The target is a DUF3883 domain-containing protein from Streptomyces.

Target sequence: METPRGRVQVRSPYAHKRTRGCRYPNCDNRRFNNRLTQLNSAGKLRRMIANKVEQIAMALAVEYEQSQGRQVTDVSSNWGDLGSEVRDWLAQRHQDVNRLTCDLVSRHPDGSLARLIEVKGRGGPTSVSLVDRQHSAMLGCGEDWWLYVALECRTPQPRLIVVNRPARLPWHRLNGDTPGTQHGSSRVQDEGHWHVGQADVLALGKVVT

Starting minibinder sequence: MTKEDFLEIVVDVLESEPNIDLADRIIARVAASMDPAQRAELATILDEQGEAAFKARLREVVDALDDDDDDDDDDDDR

Predicted complex (target, then binder):
């Protein structure tokens, strides 16, 4: 929130305050530009940090699937690029393949579907979350949908926990796209998030690393 | 705990924050202004009281840092 003044405005008040240069629009524009630059840099930092943890978790999940003799395809950026055989198999089991989402599709050596895998990573002791679309896929895919959670991703020895039937976890929803969740003109995420504590993941899941 | 380690915790906690500009502002303050004693206090709160208490205290500390920065940003002297 910016105001010009005890005065005012506008900007108008070049001549109003102190001196001939620094307090005037150039100084105000410099403060505004510095804050905008800080927010843009923070957004890049936030995304970079999130991506690093995600990449560690994905690598662990892929390595584990391969160690179990399974073939894995990363579909996190391109769910629609599934082969016709996998799409046919999913269509026999699920009504709307286009609403399904996961990070990895894992197959047995004979090519048949083994697991649909959602991968989550955490560097610290915070809760694990699914966005609404992921939570819906979990409920809709039943036993085919698995949650892999990589914990302690900031350390040299991350731990991978594999959860069969993660719908059994005590998920609770923290926010959503209701009209009351917006904050004026600020950017707002509309999709809700479902959370579960790491202790519950460890209690139900299997540590495989 | 390093600043980088602490930032990763903050990013995780803010993942579900619906106000993206607020989340980015918190990240900016943690990266630029938060000192090691403040990070240590918050880490202790996370360990002893949990994520909700951590987020609440984080927001208070950041709000105080915003207030101090606005009060100290004086271009009147040029």
């Amino acid at each position: 929130m910016e105001t010009p003044r005890g005065r005012v405005q506008v900007r108008s008040p070049y001549a109003h305050k102190r001196t001939r240069g620094c307090r005037y629009p150039n100084c105000d524009n410099r403060r505004f530009n510095n804050r905008l630059t800080q927010l843009n840099s923070a957004g890049k930092l936030r995304r970079m940090i999130a991506n690093k943890v995600e990449q560690i978790a994905m690598a662990l999940a892929v390595e584990y699937e391969q160690s179990q003799g399974r073939q894995v395809t990363d579909v996190s950026s391109n769910w629609g690029d599934l082969g016709s055989e996998v799409r046919d198999w999913l269509a026999q089991r699920h009504q709307d393949v286009n609403r399904l989402t996961c990070d990895l599709v894992s197959r047995h050596p004979d090519g048949s579907l083994a697991r649909l895998i959602e991968v989550k990573g955490r560097g610290g002791p915070t809760s694990v979350s699914l966005v609404d679309r992921q939570h819906s896929a979990m409920l809709g895919c039943g036993e085919d949908w698995w949650l892999y959670v990589a914990l302690e991703c900031r350390t040299p020895q991350p731990r991978l926990i594999v959860v069969n039937r993660p719908a059994r976890l005590p998920w609770h929803r923290l926010n959503g796209d209701t009209p009351g969740t917006q904050h004026g003109s600020s950017r707002v995420q509309d999709e809700g998030h479902w959370h579960v504590g790491q202790a519950d993941v460890l209690a139900l899941g299997k540590v495989v690393t | 705990m390093t600043k980088e380690d602490f930032l990763e915790i903050v990013v995780d906690v803010l993942e579900s924050e619906p106000n993206i500009d607020l989340a980015d502002r918190i990240i900016a303050r943690v990266a630029a202004s938060m000192d090691p004693a403040q990070r240590a206090e918050l880490a202790t709160i996370l360990d002893e009281q949990g994520e909700a208490a951590f987020k609440a205290r984080l927001r208070e500390v950041v709000d105080a840092l915003d207030d101090d920065d606005d009060d100290d940003d004086d271009d009147d002297d040029r």

All structures and outcomes here are model predictions, not experimental measurements.

What happens to binding if we go with P18A in the first round?

Predicted binding gets much weaker. Binder loop residue Pro18 shares a backbone hydrogen bond with target Gln189, whereas alanine only grazes target Val188. The binder shifts, and its Asp5 loses a salt bridge to target Arg154. Proline's rigid ring may help position the loop.

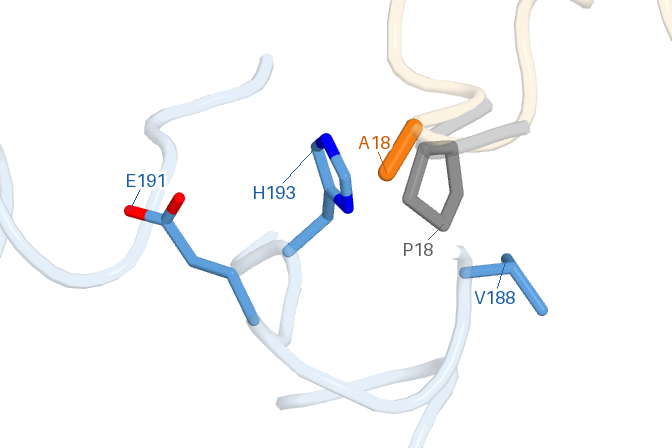
P18A near target Val188, Glu191 and His193, with the old binder laid onto the new pose, the old side chain gray, the new one orange and target residues blue. The close-ups each come from a single predicted structure, whose polar contacts are dashed; only those that persist from model to model count as bonds in the text.

What impact does S16T have on binding strength?

Predicted strength decreases. Threonine still rests against target His193 but lacks serine's hydrogen bond to target His195, and the binder's backbone bonds to target Gln189 disappear. The added methyl group may nudge the end of the binder's first helix out of place.

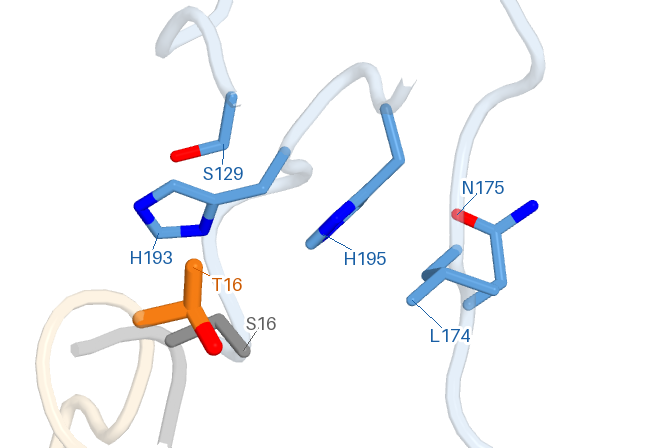
S16T near target Ser129, His193 and His195.

Does R25V weaken or strengthen the association with the target?

It greatly weakens the predicted association. Binder Arg25 only brushes target Leu39, yet the variant has no reliable placement. So slight a contact does not explain the loss.

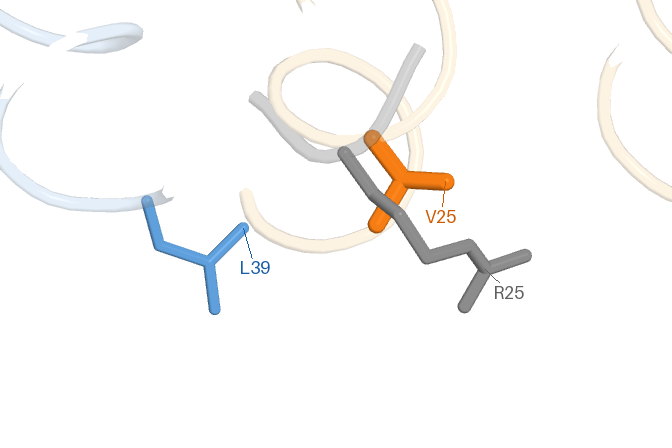
R25V laid onto the earlier pose, beside target Leu39.

What happens to affinity when L22E+R59Y is introduced?

Predicted affinity rises, and both edits enter the parent sequence, the design that later edits build on. Binder position 22 has no lasting target contact before or after. In the fourth helix, Tyr59 lies against target Thr178 and Pro179, where arginine held nothing steadily. That packing plausibly helps, but neither edit is tested alone. The gain comes despite binder Ser16 losing its bond to target His195.

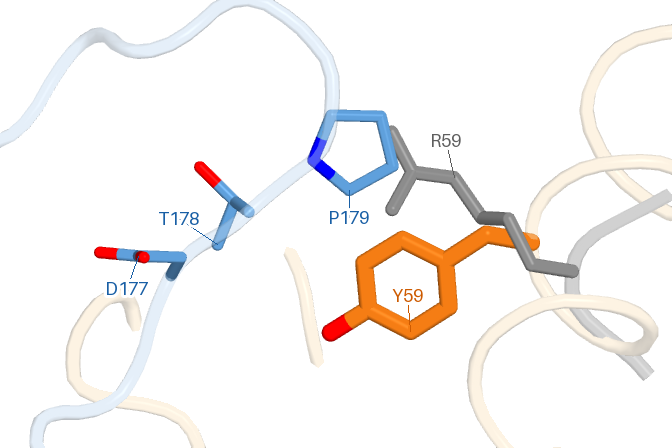
R59Y near target Asp177, Thr178 and Pro179.

How does binding fare if we go with P18S+D24L?

Predicted binding gets far weaker, and no convincing complex emerges. In the parent sequence, Pro18 contacts target Gly176 and Gln189, while Asp24 forms salt bridges with target Arg46 and Arg187. Leucine cannot pair with those charges, and serine may loosen the loop, so either edit could be responsible.

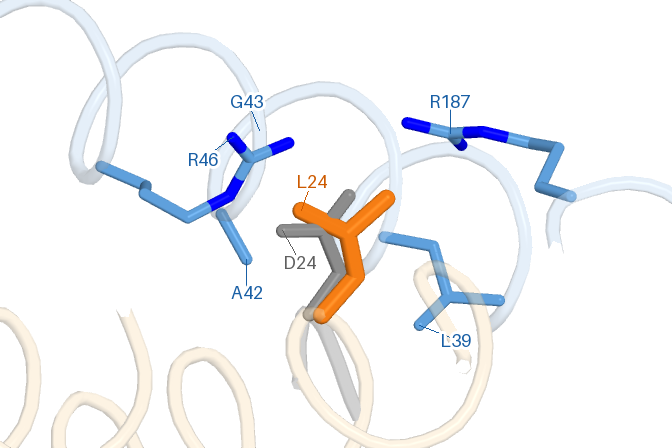
D24L laid onto the earlier pose, near target Ala42, Arg46 and Arg187.

Can you identify the impact of P36E on binding strength?

Computed strength is essentially unaffected. Neither residue at this position in the binder's third helix keeps contact with the target, which probably explains the tolerance. The parent sequence retains proline.

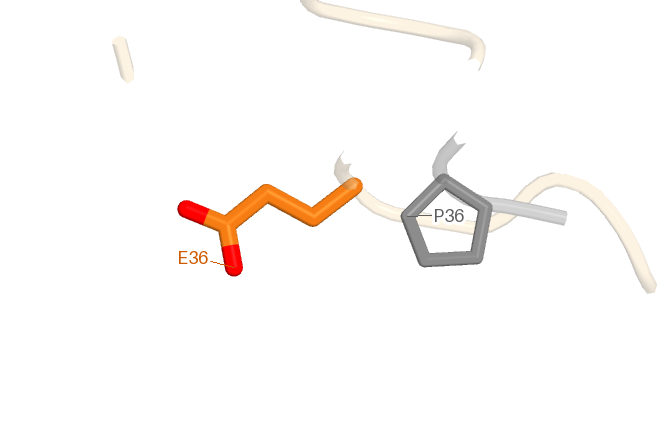
P36E, with no target residue near enough to draw.

Does E8D+E51R weaken or strengthen the association?

It sharply weakens the modelled association, leaving the binder's placement uncertain. Binder Glu8 lies against target Ile49 and pairs with target Arg154, while binder Glu51 hydrogen-bonds to target Ser127. Aspartate may be too short, and arginine is poorly suited to replace a hydrogen-bond acceptor, but their effects cannot be separated.

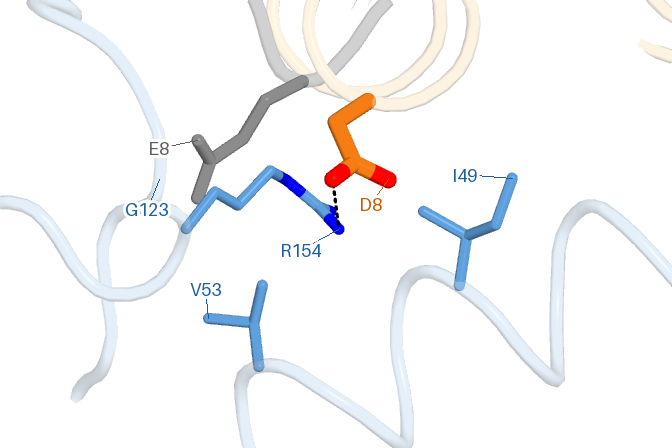
E8D near target Ile49, Val53, Gly123 and Arg154.

What becomes of affinity with D12K+I27W?

Predicted affinity falls steeply, with no dependable bound arrangement. Binder Asp12 sits against target Arg122 and Thr126, and binder Ile27 against target Ala42 and Arg46. Lysine could be repelled by Arg122, tryptophan could be too bulky, or both.

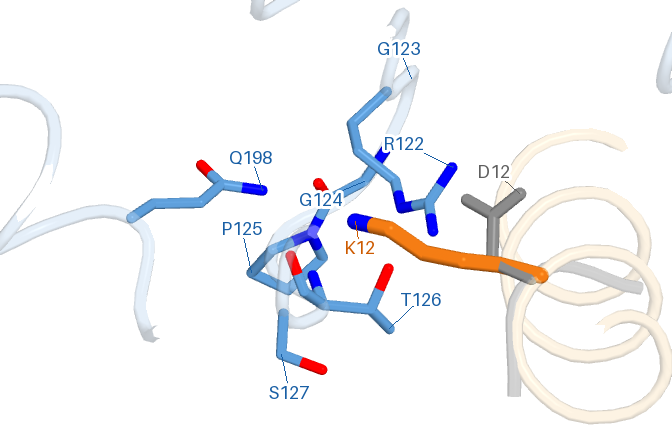
D12K laid onto the earlier pose, near target Arg122, Gly123 and Thr126.

What happens to binding if we choose D5E+V11F?

Binding is predicted to weaken. Binder Glu5 loses the salt bridge that aspartate makes with target Arg154. Binder Phe11 keeps valine's contact with target Arg46 but trades target Ile49 for Ala50. Either enlargement could disturb the first helix's fit.

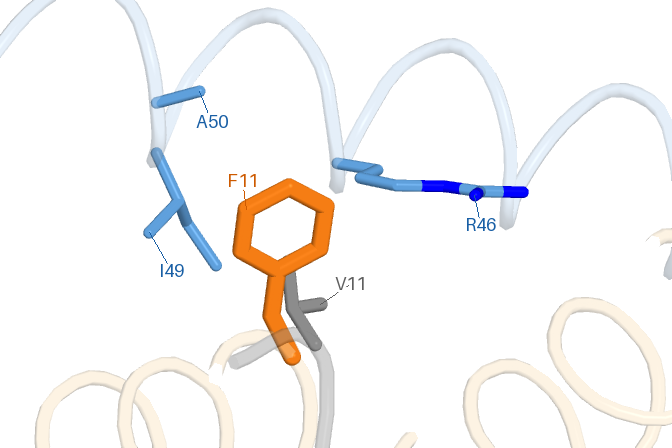
V11F near target Arg46, Ile49 and Ala50.

What is the impact of A32F on binding strength?

Predicted strength increases, and the edit joins the parent sequence. Binder Ala32 has no stable partner, whereas phenylalanine reaches Gln38 and Ser41 on a target helix, so the added reach probably helps. As the binder resettles, its Asp12 hydrogen-bonds to the backbone of target Gly123 instead of Thr126, and its Pro18 lets go of target Gly176 and Gln189.

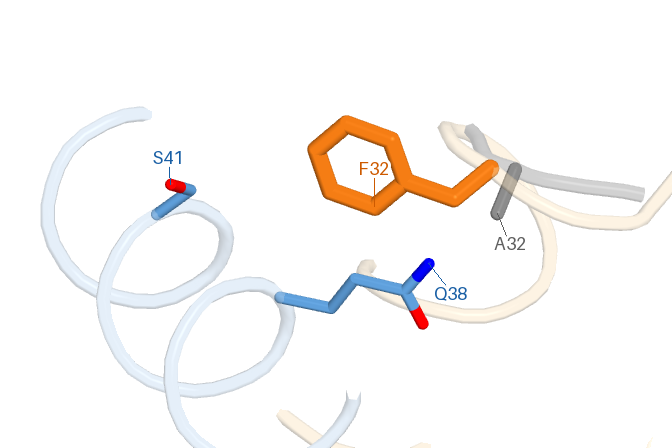
A32F beside target Gln38 and Ser41.

Is the association weaker or stronger with A31M?

It is predicted to be much weaker. Binder Ala31 just skims target Leu45, while methionine presses on both Leu45 and target Ala42. However, binder Ile9 leaves target Pro125, and binder Asp12 loses its bond to target Gly123. The extra bulk may lever the first helix away from that loop.

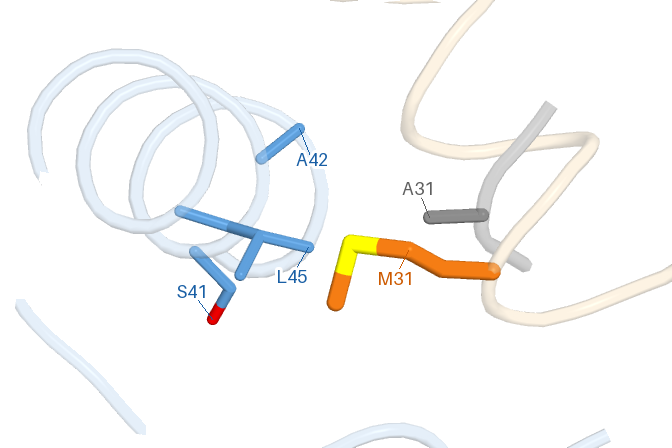
A31M near target Ser41, Ala42 and Leu45.

What happens to affinity when F32N is introduced?

Computed affinity holds about steady, and the parent sequence keeps Phe32. Asparagine loses contact with target Ser41 but still meets target Gln38, suggesting that reaching Gln38 matters more than having an aromatic ring.

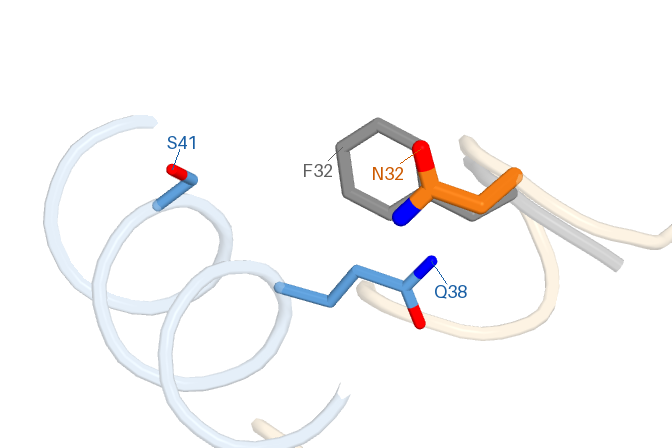
F32N beside target Gln38 and Ser41.

How does binding respond if we go with D21I?

Predicted binding is roughly unchanged, and the edit is not kept. Binder Asp21 pairs with target Arg187 in the starting design, but by this round neither it nor isoleucine engages the target consistently. There is probably little to lose.

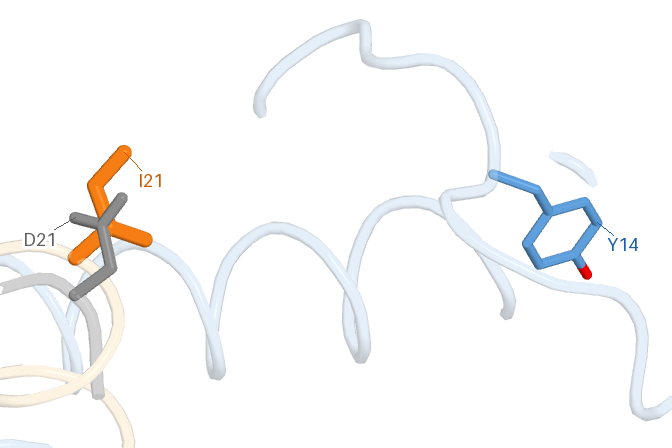
D21I near target Tyr14.

What effect does E15W+D76L have on binding strength?

Modelled strength decreases greatly, and no clear docking emerges. Binder Glu15 forms a salt bridge with target Arg122 and a hydrogen bond with target Ser129, while Asp76 in the binder's tail pairs with target Arg20. Each edit strips an arginine of an acidic partner, so either may contribute.

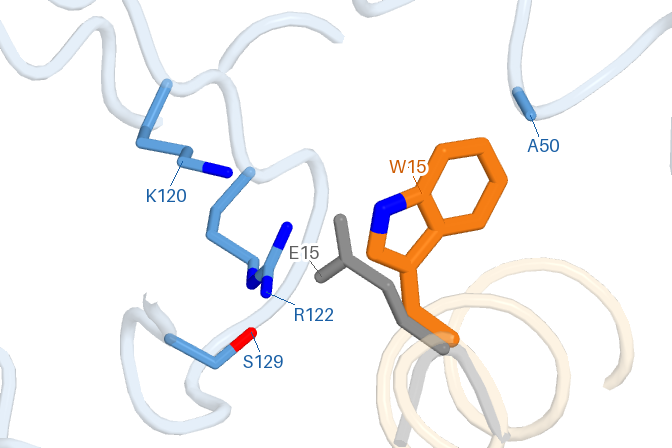
E15W laid onto the earlier pose, near target Lys120, Arg122 and Ser129.

Does I27Q weaken or strengthen the association?

It severely weakens the predicted association, and the binder cannot be placed with confidence. Ile27, in the binder's second helix, nestles against target Ala42 and Arg46. Polar glutamine is probably a poor match for alanine's methyl group and arginine's hydrocarbon stem.

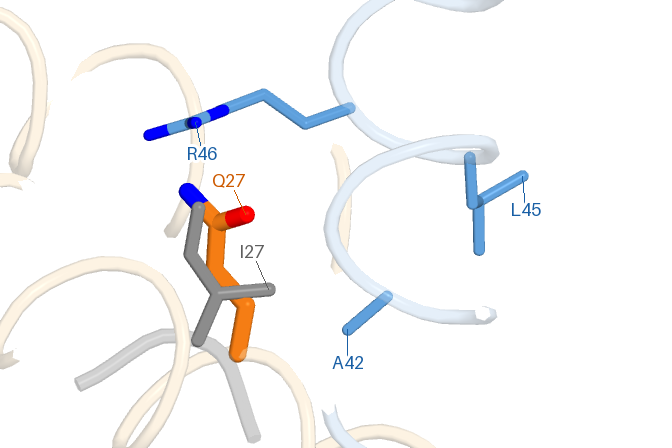
I27Q near target Ala42, Leu45 and Arg46.

What happens to affinity when E8F is introduced?

Predicted affinity rises greatly, and the edit is kept. Binder Phe8 gives up glutamate's salt bridge but still touches target Ile49 and Arg154, and now reaches target Val53 and Gly123. This largely nonpolar patch seems to suit a ring better than a charge. Binder Asp12 also regains a salt bridge with target Arg122, and binder Leu46 settles against target Pro125.

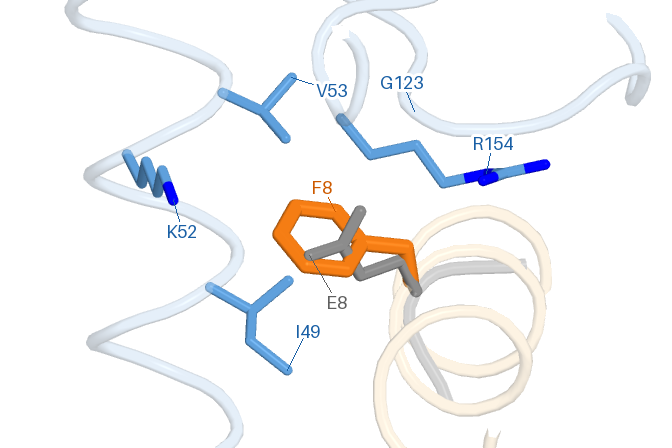
E8F near target Ile49, Val53, Gly123 and Arg154.

The best design overall carries E8F+L22E+A32F+R59Y and is predicted to bind far better than the start, with a confidently modelled interface.

Final sequence: MTKEDFLFIVVDVLESEPNIDEADRIIARVAFSMDPAQRAELATILDEQGEAAFKARLYEVVDALDDDDDDDDDDDDR

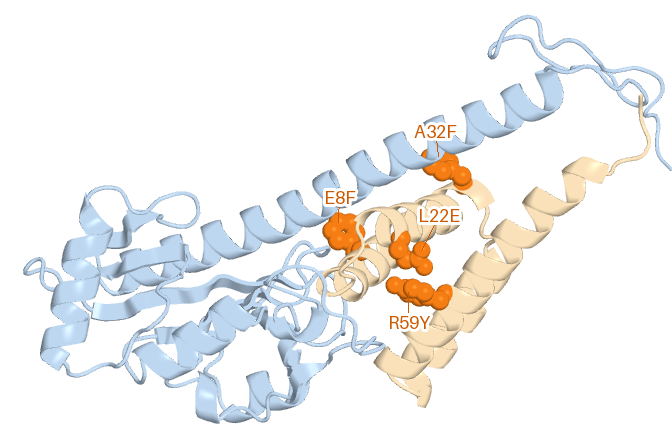
The final complex, with the target pale blue, the binder pale orange and side chains that differ from the start as orange spheres.

The predictions favor a binder with nonpolar anchors flanked by acidic residues. Binder position 8 suits an aromatic ring against target Ile49 and Val53, position 27 suits isoleucine against target Ala42 and Arg46, and position 32 suits a side chain long enough to reach target Gln38. Binder Glu22 and Tyr59 are supported only as a pair.

Around these anchors, binder Asp12 and Glu15 pair with target Arg122, binder Asp24 with target Arg46, and binder Asp5 with target Arg154. The binder's acidic end meets target Arg23, Arg31 and Arg35, and its Glu51 hydrogen-bonds to target Ser127. Keeping these looks sensible, though the evidence comes only from modelled contacts and combined edits.

Within the binder, the predictions disfavor polar glutamine at 27, bulky methionine at 31, threonine at 16, alanine at 18 and, for unclear reasons, valine at 25.